# Interface substitutions in a minibinder against a Burkholderia PadR family transcriptional regulator

Target, the PadR family regulator: MKRNPSLLLGILIALEDSPYEELATIDLKETLKETSESDYTMSEVLHHIHLLGDRGLVDSSSNRHRLTDAGHDHLEAARQKGRVSL

Starting binder: MSKKKSLKERHELTRAFEASLKEAVKKIPKKFKSAKEAMDALKKAMDSKILKEIYQVYSKEDVEETIKWILESMASSNEKARSIVALFRAAQ

Co-folded model of the target and the binder:
Amino acid sequence: MKRNPSLLLGILIALEDSPYEELATIDLKETLKETSESDYTMSEVLHHIHLLGDRGLVDSSSNRHRLTDAGHDHLEAARQKGRVSL
Amino acid sequence: MSKKKSLKERHELTRAFEASLKEAVKKIPKKFKSAKEAMDALKKAMDSKILKEIYQVYSKEDVEETIKWILESMASSNEKARSIVALFRAAQ
């Protein structure tokens, strides 16, 4: 499955904007649909969550995913550069 | 009245769904003949009200993928979950 930079960034933003410390995958998928108007598949969302986990930007336990401190730093750095790249 | 639930409502429903699934795993047999039989048994053992509510919010495909993912996260410490995950992987 090809890496989608918009989906990677969208997951980080959705976790940052949530009032909850963590979100289930299915709730993340629905949030992404609402904010990006893209209807990603569960497989796409899970794959990209795992990619973010490999980089230490997201921490997952069971079916729940939390933005790490490094994930927060990554978003702040991206905003300072005005870049979409992850 | 909207068809869509708020994030708060979805978050609470998803937490209840996960708890119901974990309880259902305790009630089901250790072995099944097929992935379909296992999925059907899990759904029957789950709280029927919670299952109805989750299907009002999410597609059948997304709910079933969520069940598979939760069972995968349980497989390291739960023999029944491990057995069912093996059936799901074999069916793919």

All structures and outcomes here are computed predictions, not laboratory measurements.

## Binder helices 1 and 4

Predicted affinity after Leu7→Phe and Asp62→Glu stood far below that of the reference, initially the starting binder. Leu7 had rested against target Pro19 and Tyr20, while Asp62 had met target Ile26 and Met42 and formed a salt bridge with Lys29. Both side chains grew, but the mutant could not be placed reliably, leaving the cause open.

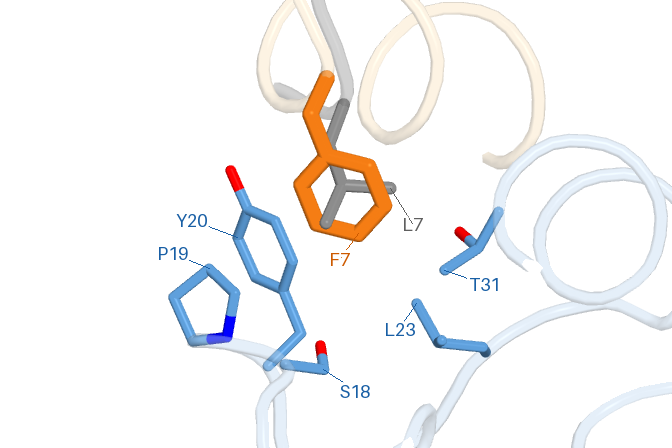
Leu7→Phe near target Pro19 and Tyr20, with the old side chain gray, the new one orange and target residues blue. Only one of the repeated predictions is pictured each time, with dashes for its possible hydrogen bonds; the text counts only contacts that most of the models share.

The model indicated that Thr14→Ser with Thr66→His weakened the interface. Thr14 had contacted target Ala24 and hydrogen-bonded to Asp27; Thr66 had only grazed target Ile26, Met42 and Asn63. Serine lacks threonine's methyl group and histidine adds bulk, but the binding geometry was too uncertain to implicate either.

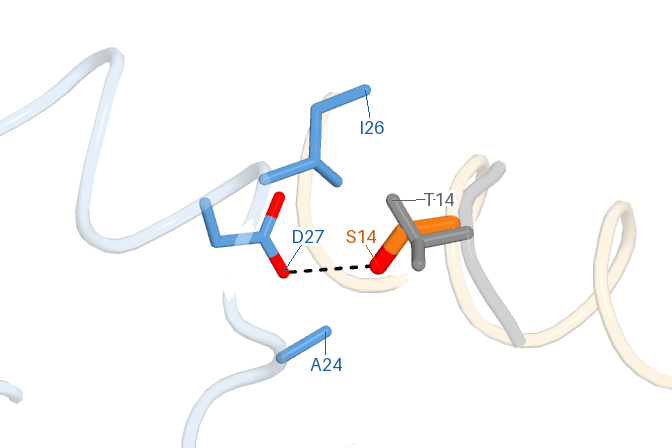
Thr14→Ser beside target Ala24, Ile26 and Asp27.

With Glu18→Lys and Glu65→Tyr, the binder was predicted to hold the target far less firmly. Glu18 had formed a hydrogen bond with target Asn63 and a salt bridge with Arg64, and Glu65 had lain against target Met42. No dependable complex emerged, though a lysine facing arginine could plausibly turn attraction into repulsion.

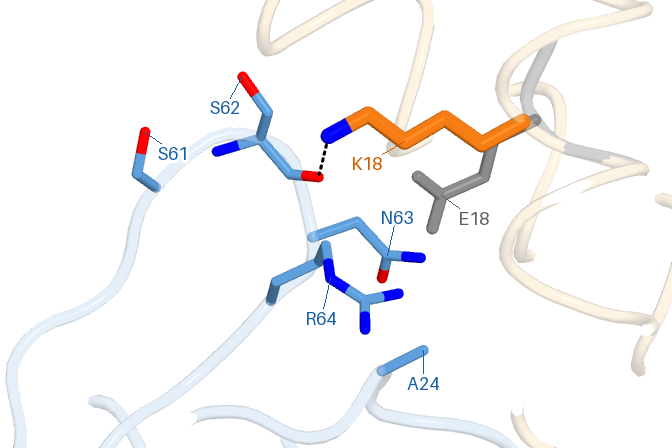
Glu18→Lys beside target Asn63 and Arg64.

For Glu18→Lys with Ile70→Leu, the prediction was a large loss in affinity. Ile70 had leaned on target Asn63, and the mutant's placement was again unresolved. The recurrence cast suspicion on the charge reversal, although it was never tested alone.

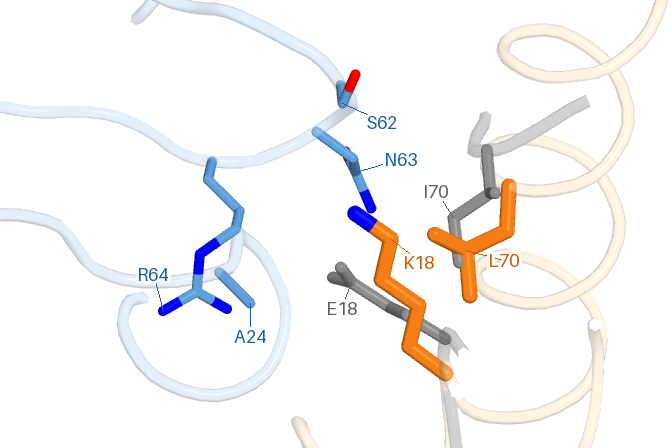
Glu18→Lys and Ile70→Leu near target Ser62, Asn63 and Arg64.

Computed affinity after Leu7→Val and Thr66→Met fell far below that of the reference. Valine may have been too short to reach target Pro19 and Tyr20, or methionine ill suited to the polar surroundings of target Asn63. Without a trustworthy structure, neither explanation could be checked.

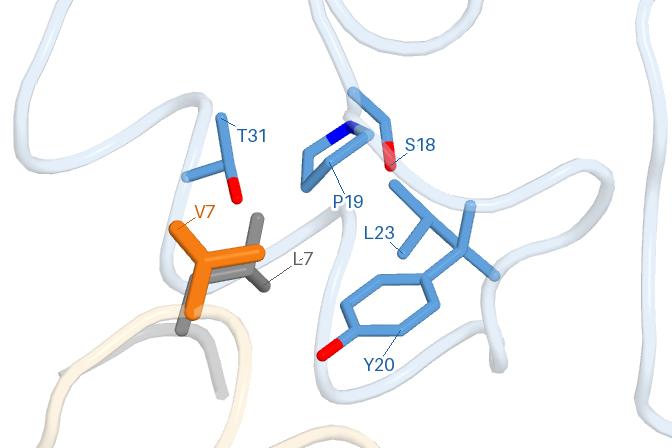
Leu7→Val near target Pro19 and Tyr20.

## Helix 1 opposite target Tyr20 and Arg64

In the model, Lys8→Glu with Glu18→Leu weakened the interface. Binder Lys8 had only brushed target Tyr20, whereas leucine could reproduce neither of Glu18's polar interactions. Position 18 was therefore the likelier cause, although the mutant's orientation remained undetermined.

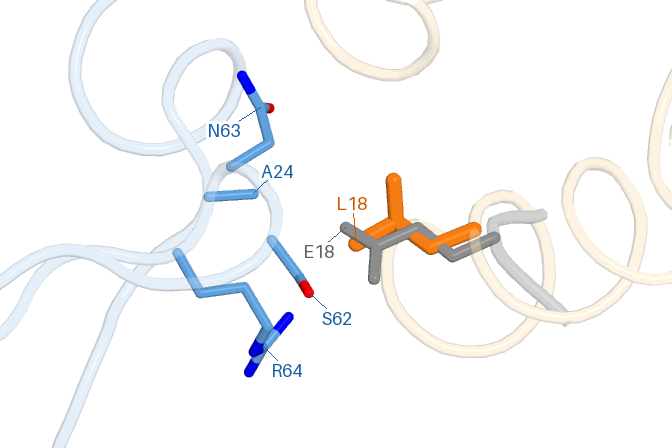
Glu18→Leu beside target Asn63 and Arg64.

With Lys8→Arg and Glu18→His, the binder was expected to grip less firmly. Arg8 stayed as marginal to target Tyr20 as lysine had been. His18 lay against target Ser62, giving up the bonds to Asn63 and Arg64, and added contact between binder Thr14 and target Asp27 apparently did not compensate.

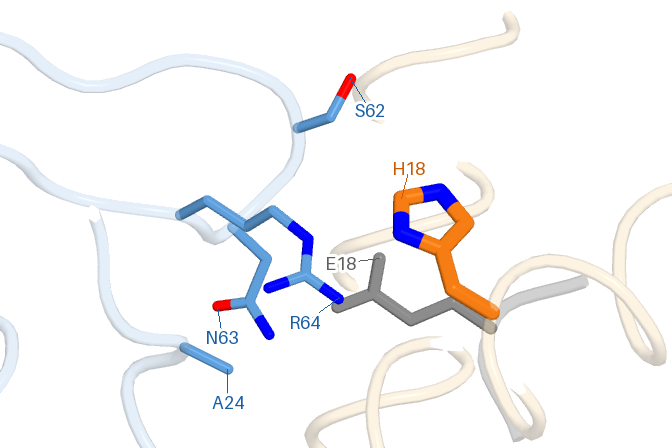
Glu18→His near target Ser62, Asn63 and Arg64.

Thr14→Ser with Glu18→Leu read as a probable loss in predicted affinity. Ser14 kept the hydrogen bond to target Asp27 but lost Ala24, and Leu18 only skimmed target Ser62 and Arg64. Binder Tyr58 and Ser73 also lost contact with target Glu30 and Ser62, respectively, suggesting a wider loosening.

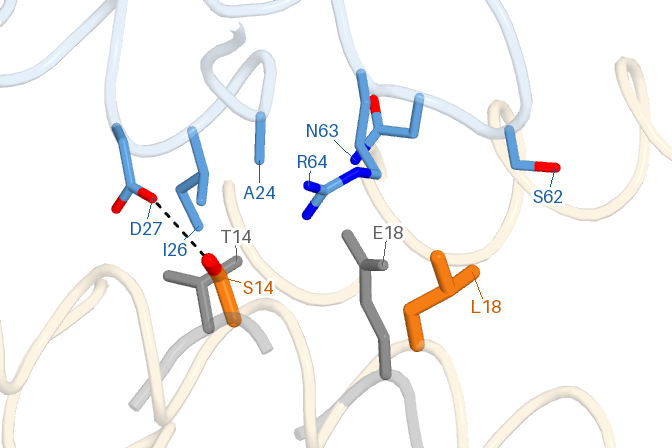
Thr14→Ser and Glu18→Leu with target Ala24, Asp27, Asn63 and Arg64.

## The patch around target Glu30

Predicted affinity after Arg10→Ile and Tyr58→Ser stood far below that of the reference. Arg10 had contacted target Glu30 and paired with Glu34. Tyr58, in a loop, had covered target Ile26 and Glu30 and hydrogen-bonded to Asp27. The mutant could not be positioned with confidence, perhaps because this acidic patch lost a countercharge and an aromatic cover together.

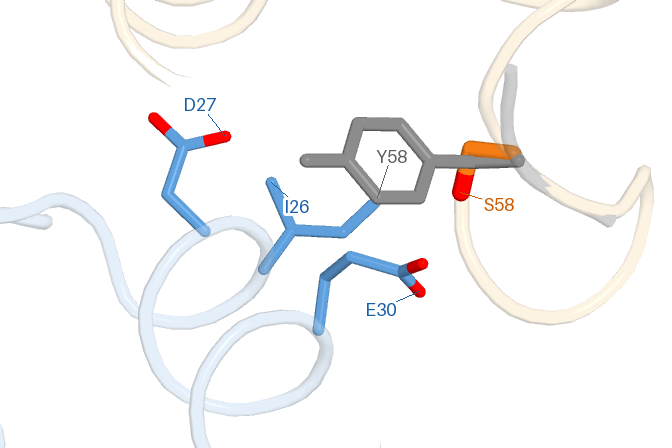
Tyr58→Ser, overlaid on the earlier design's pose, with target Ile26, Asp27 and Glu30.

## Helix 4 around target Asn63

The model indicated that Trp69→Ile with Ile70→Asp greatly strengthened the interface, and this mutant became the reference. Trp69 had contacted target Leu46, His50 and Asn63, with hydrogen bonds to Asn63 and the Ser62 backbone. Ile69 retained only the packing against Leu46 and Asn63, while Asp70 replaced a nonpolar contact with a hydrogen bond to Asn63. A smaller hydrophobe may have let the helix seat better, and aspartate suits an amide partner, but their contributions were not separated.

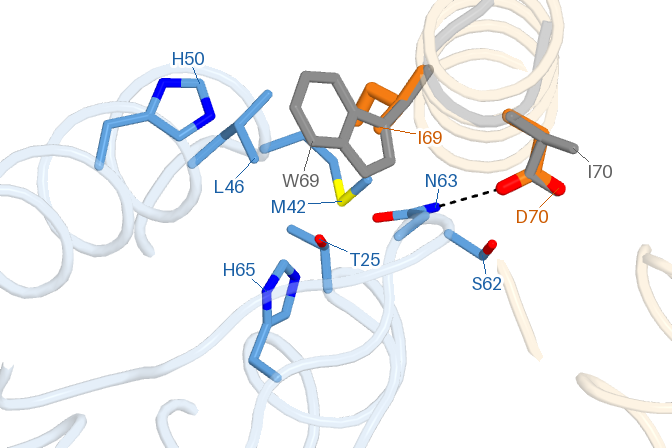
Trp69→Ile and Ile70→Asp among target Leu46, His50, Ser62 and Asn63.

With Glu65→Asp and Thr66→Glu, the binder was predicted to hold more firmly, and both were carried forward. Asp65 preserved the contact with target Met42. Where threonine had hardly reached the target, Glu66 lay along Ile26 and Met42 and hydrogen-bonded to Asn63 and the Ile26 backbone. Binder Ile69 gained target Thr25, while binder Asp62 lost Ile26. Glutamate's reach and hydrogen-bond-accepting tip probably mattered, since histidine and methionine here had accompanied losses.

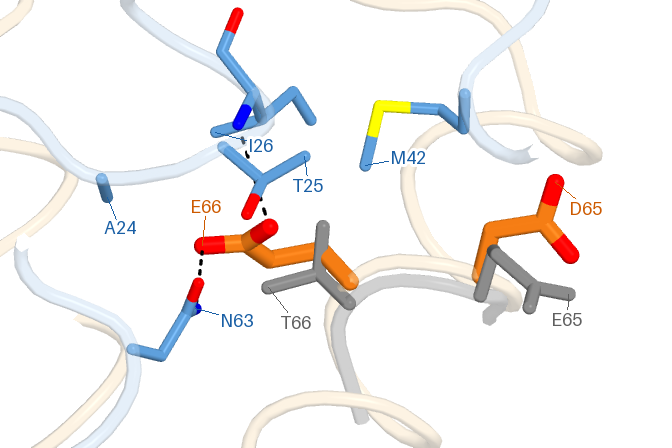
Thr66→Glu and Glu65→Asp near target Ile26, Met42 and Asn63.

For Lys8→Arg, His11→Gln and Asp70→Tyr, the forecast was a large loss in affinity. Arg8 now settled against target Tyr20, and Gln11 maintained histidine's contact with that ring. Tyr70, however, forfeited the hydrogen bond to target Asn63 and made only glancing contact there and at Ser62, making it the likeliest cause.

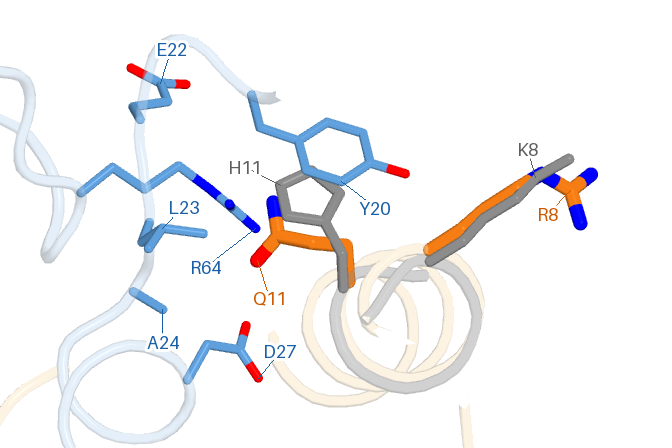
His11→Gln and Lys8→Arg near target Tyr20.

## The flanks at target Ser62, Lys29 and Arg64

Computed affinity after Lys3→Ile, Asp40→Asn and Ser73→Gly rose above that of the reference, which this mutant replaced. Binder positions 3, in a loop, and 40, in helix 2, had no consistent target contact before or after. Ser73 had rested against target Ser62, whereas Gly73 hydrogen-bonded to it through the backbone. Removing the side chain may have allowed a closer approach, though the other substitutions could have acted indirectly.

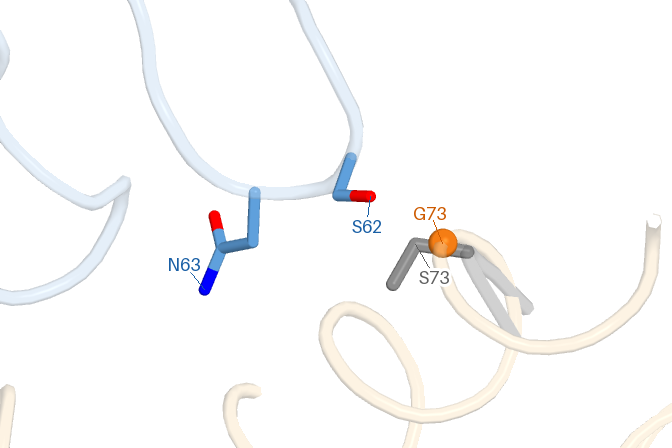
Ser73→Gly beside target Ser62 and Asn63.

In the model, His11→Val with Asp62→Glu left interface strength essentially unchanged, and neither was kept. Val11 still met target Tyr20. Glu62 retained target Met42 and the Lys29 salt bridge but approached the like-charged Glu30 and Asp39, while binder Arg10 gained a hydrogen bond to the target Asp27 backbone. This tolerance of Glu62 pointed toward Phe7 as the first mutant's problem, albeit in a different background.

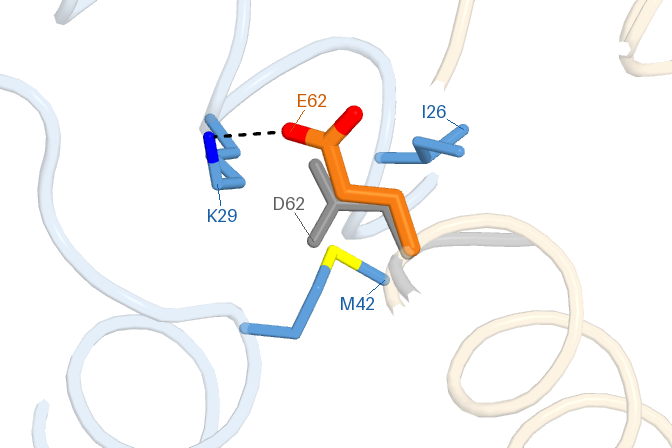
Asp62→Glu with target Ile26, Lys29 and Met42.

With Glu18→Phe, Asp62→Glu and Glu66→Gln, the predicted hold on the target was less firm. Phe18 traded the salt bridge with target Arg64 for contact with Asn63. Gln66 kept its other contacts but lost the Asn63 hydrogen bond. Glu62 still paired with target Lys29, reaching Ile26 and nearing Asp39. Binder Tyr58 regained a hydrogen bond to target Asp27, while binder Leu7 and Arg15 left Pro19 and Arg64, respectively. The polar bonds lost at positions 18 and 66 offered the simplest explanation.

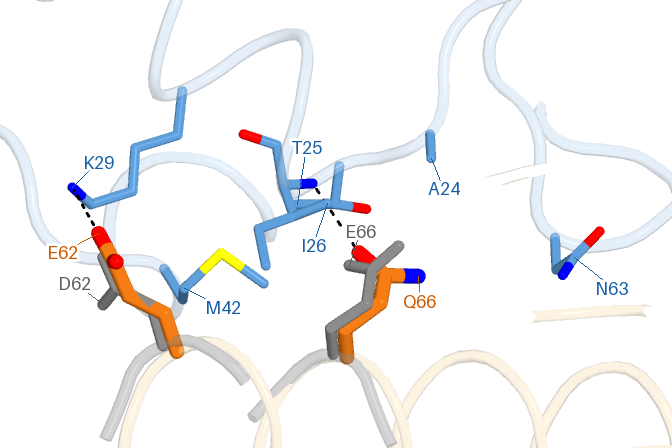
Glu66→Gln and Asp62→Glu near target Ile26, Lys29, Met42 and Asn63.

Asp62→Tyr with Ile69→Ser read as a large loss in predicted affinity. No credible binding geometry was obtained. Tyrosine could not supply the charge that had paired with target Lys29, and serine removed the hydrophobic bulk against target Thr25, Leu46 and Asn63; either might have been responsible.

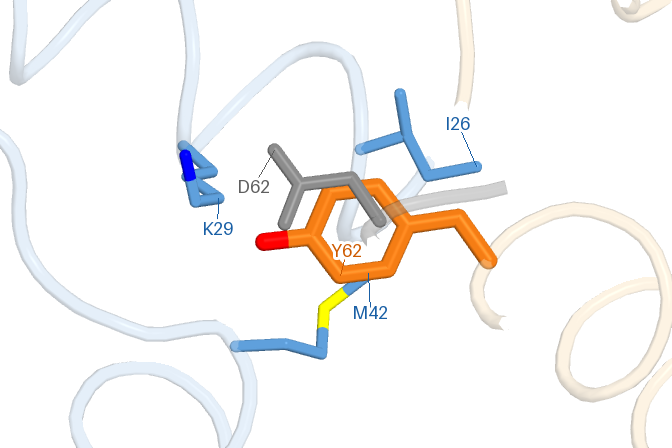
Asp62→Tyr with target Ile26, Lys29 and Met42.

Predicted affinity after Arg15→Asn and Glu18→Tyr stood about level with that of the reference, which was retained. Arg15 had hydrogen-bonded to the target Glu22 backbone but lain against the like-charged Arg64; Asn15 instead hydrogen-bonded to Arg64. Tyr18 lost the Arg64 salt bridge, but binder Asp70 took it up. Binder Tyr58 bonded to target Asp27, while binder Leu7 lost Pro19 and Gly73 its bond to Ser62. Relieved repulsion and a replacement acid may explain why losing Glu18 was tolerated here.

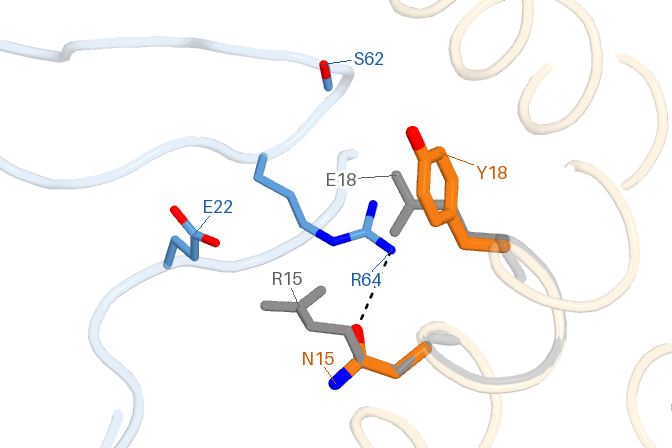
Arg15→Asn and Glu18→Tyr near target Glu22, Ser62 and Arg64.

## The complete interface

The best design combined Lys3→Ile, Asp40→Asn, Glu65→Asp, Thr66→Glu, Trp69→Ile, Ile70→Asp and Ser73→Gly. It had a confidently modelled interface and was predicted to bind far better than the starting binder.

Final binder: MSIKKSLKERHELTRAFEASLKEAVKKIPKKFKSAKEAMNALKKAMDSKILKEIYQVYSKEDVEDEIKIDLEGMASSNEKARSIVALFRAAQ

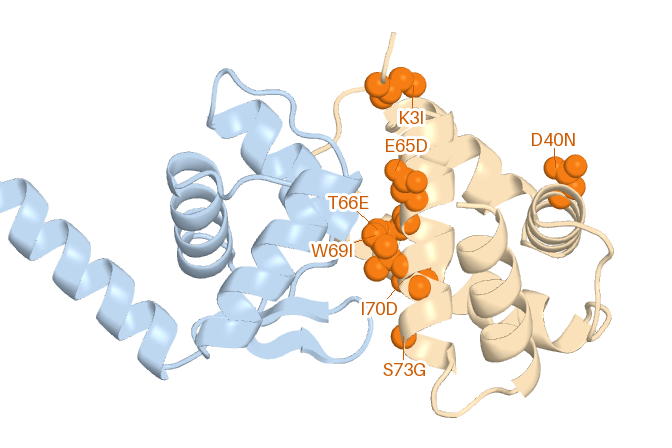
The final complex, with the target pale blue, the binder pale orange and side chains differing from the start as orange spheres.

Because substitutions were always combined, preferences at individual positions remained inferences. On binder helix 4, the predictions favored acids at positions 66 and 70 to hydrogen-bond with target Asn63, with Glu66 also reaching the Ile26 backbone. They favored a medium-sized hydrophobe at 69 against target Leu46, glycine at 73 beside target Ser62, an acid of either length at 62 for target Lys29, and Asp65 against target Met42.

Elsewhere, they favored keeping binder Leu7 on target Pro19 and Tyr20, Arg10 opposite target Glu34, Thr14 on target Asp27, and Tyr58 over target Ile26 and Glu30. Target Arg64 appeared to need an acidic partner, normally binder Glu18, whereas binder position 11 tolerated valine in place of histidine. The predictions argued against lysine at binder position 18, tyrosine at 62 or 70, serine at 58 or 69, and generally against giving up a salt bridge without a replacement.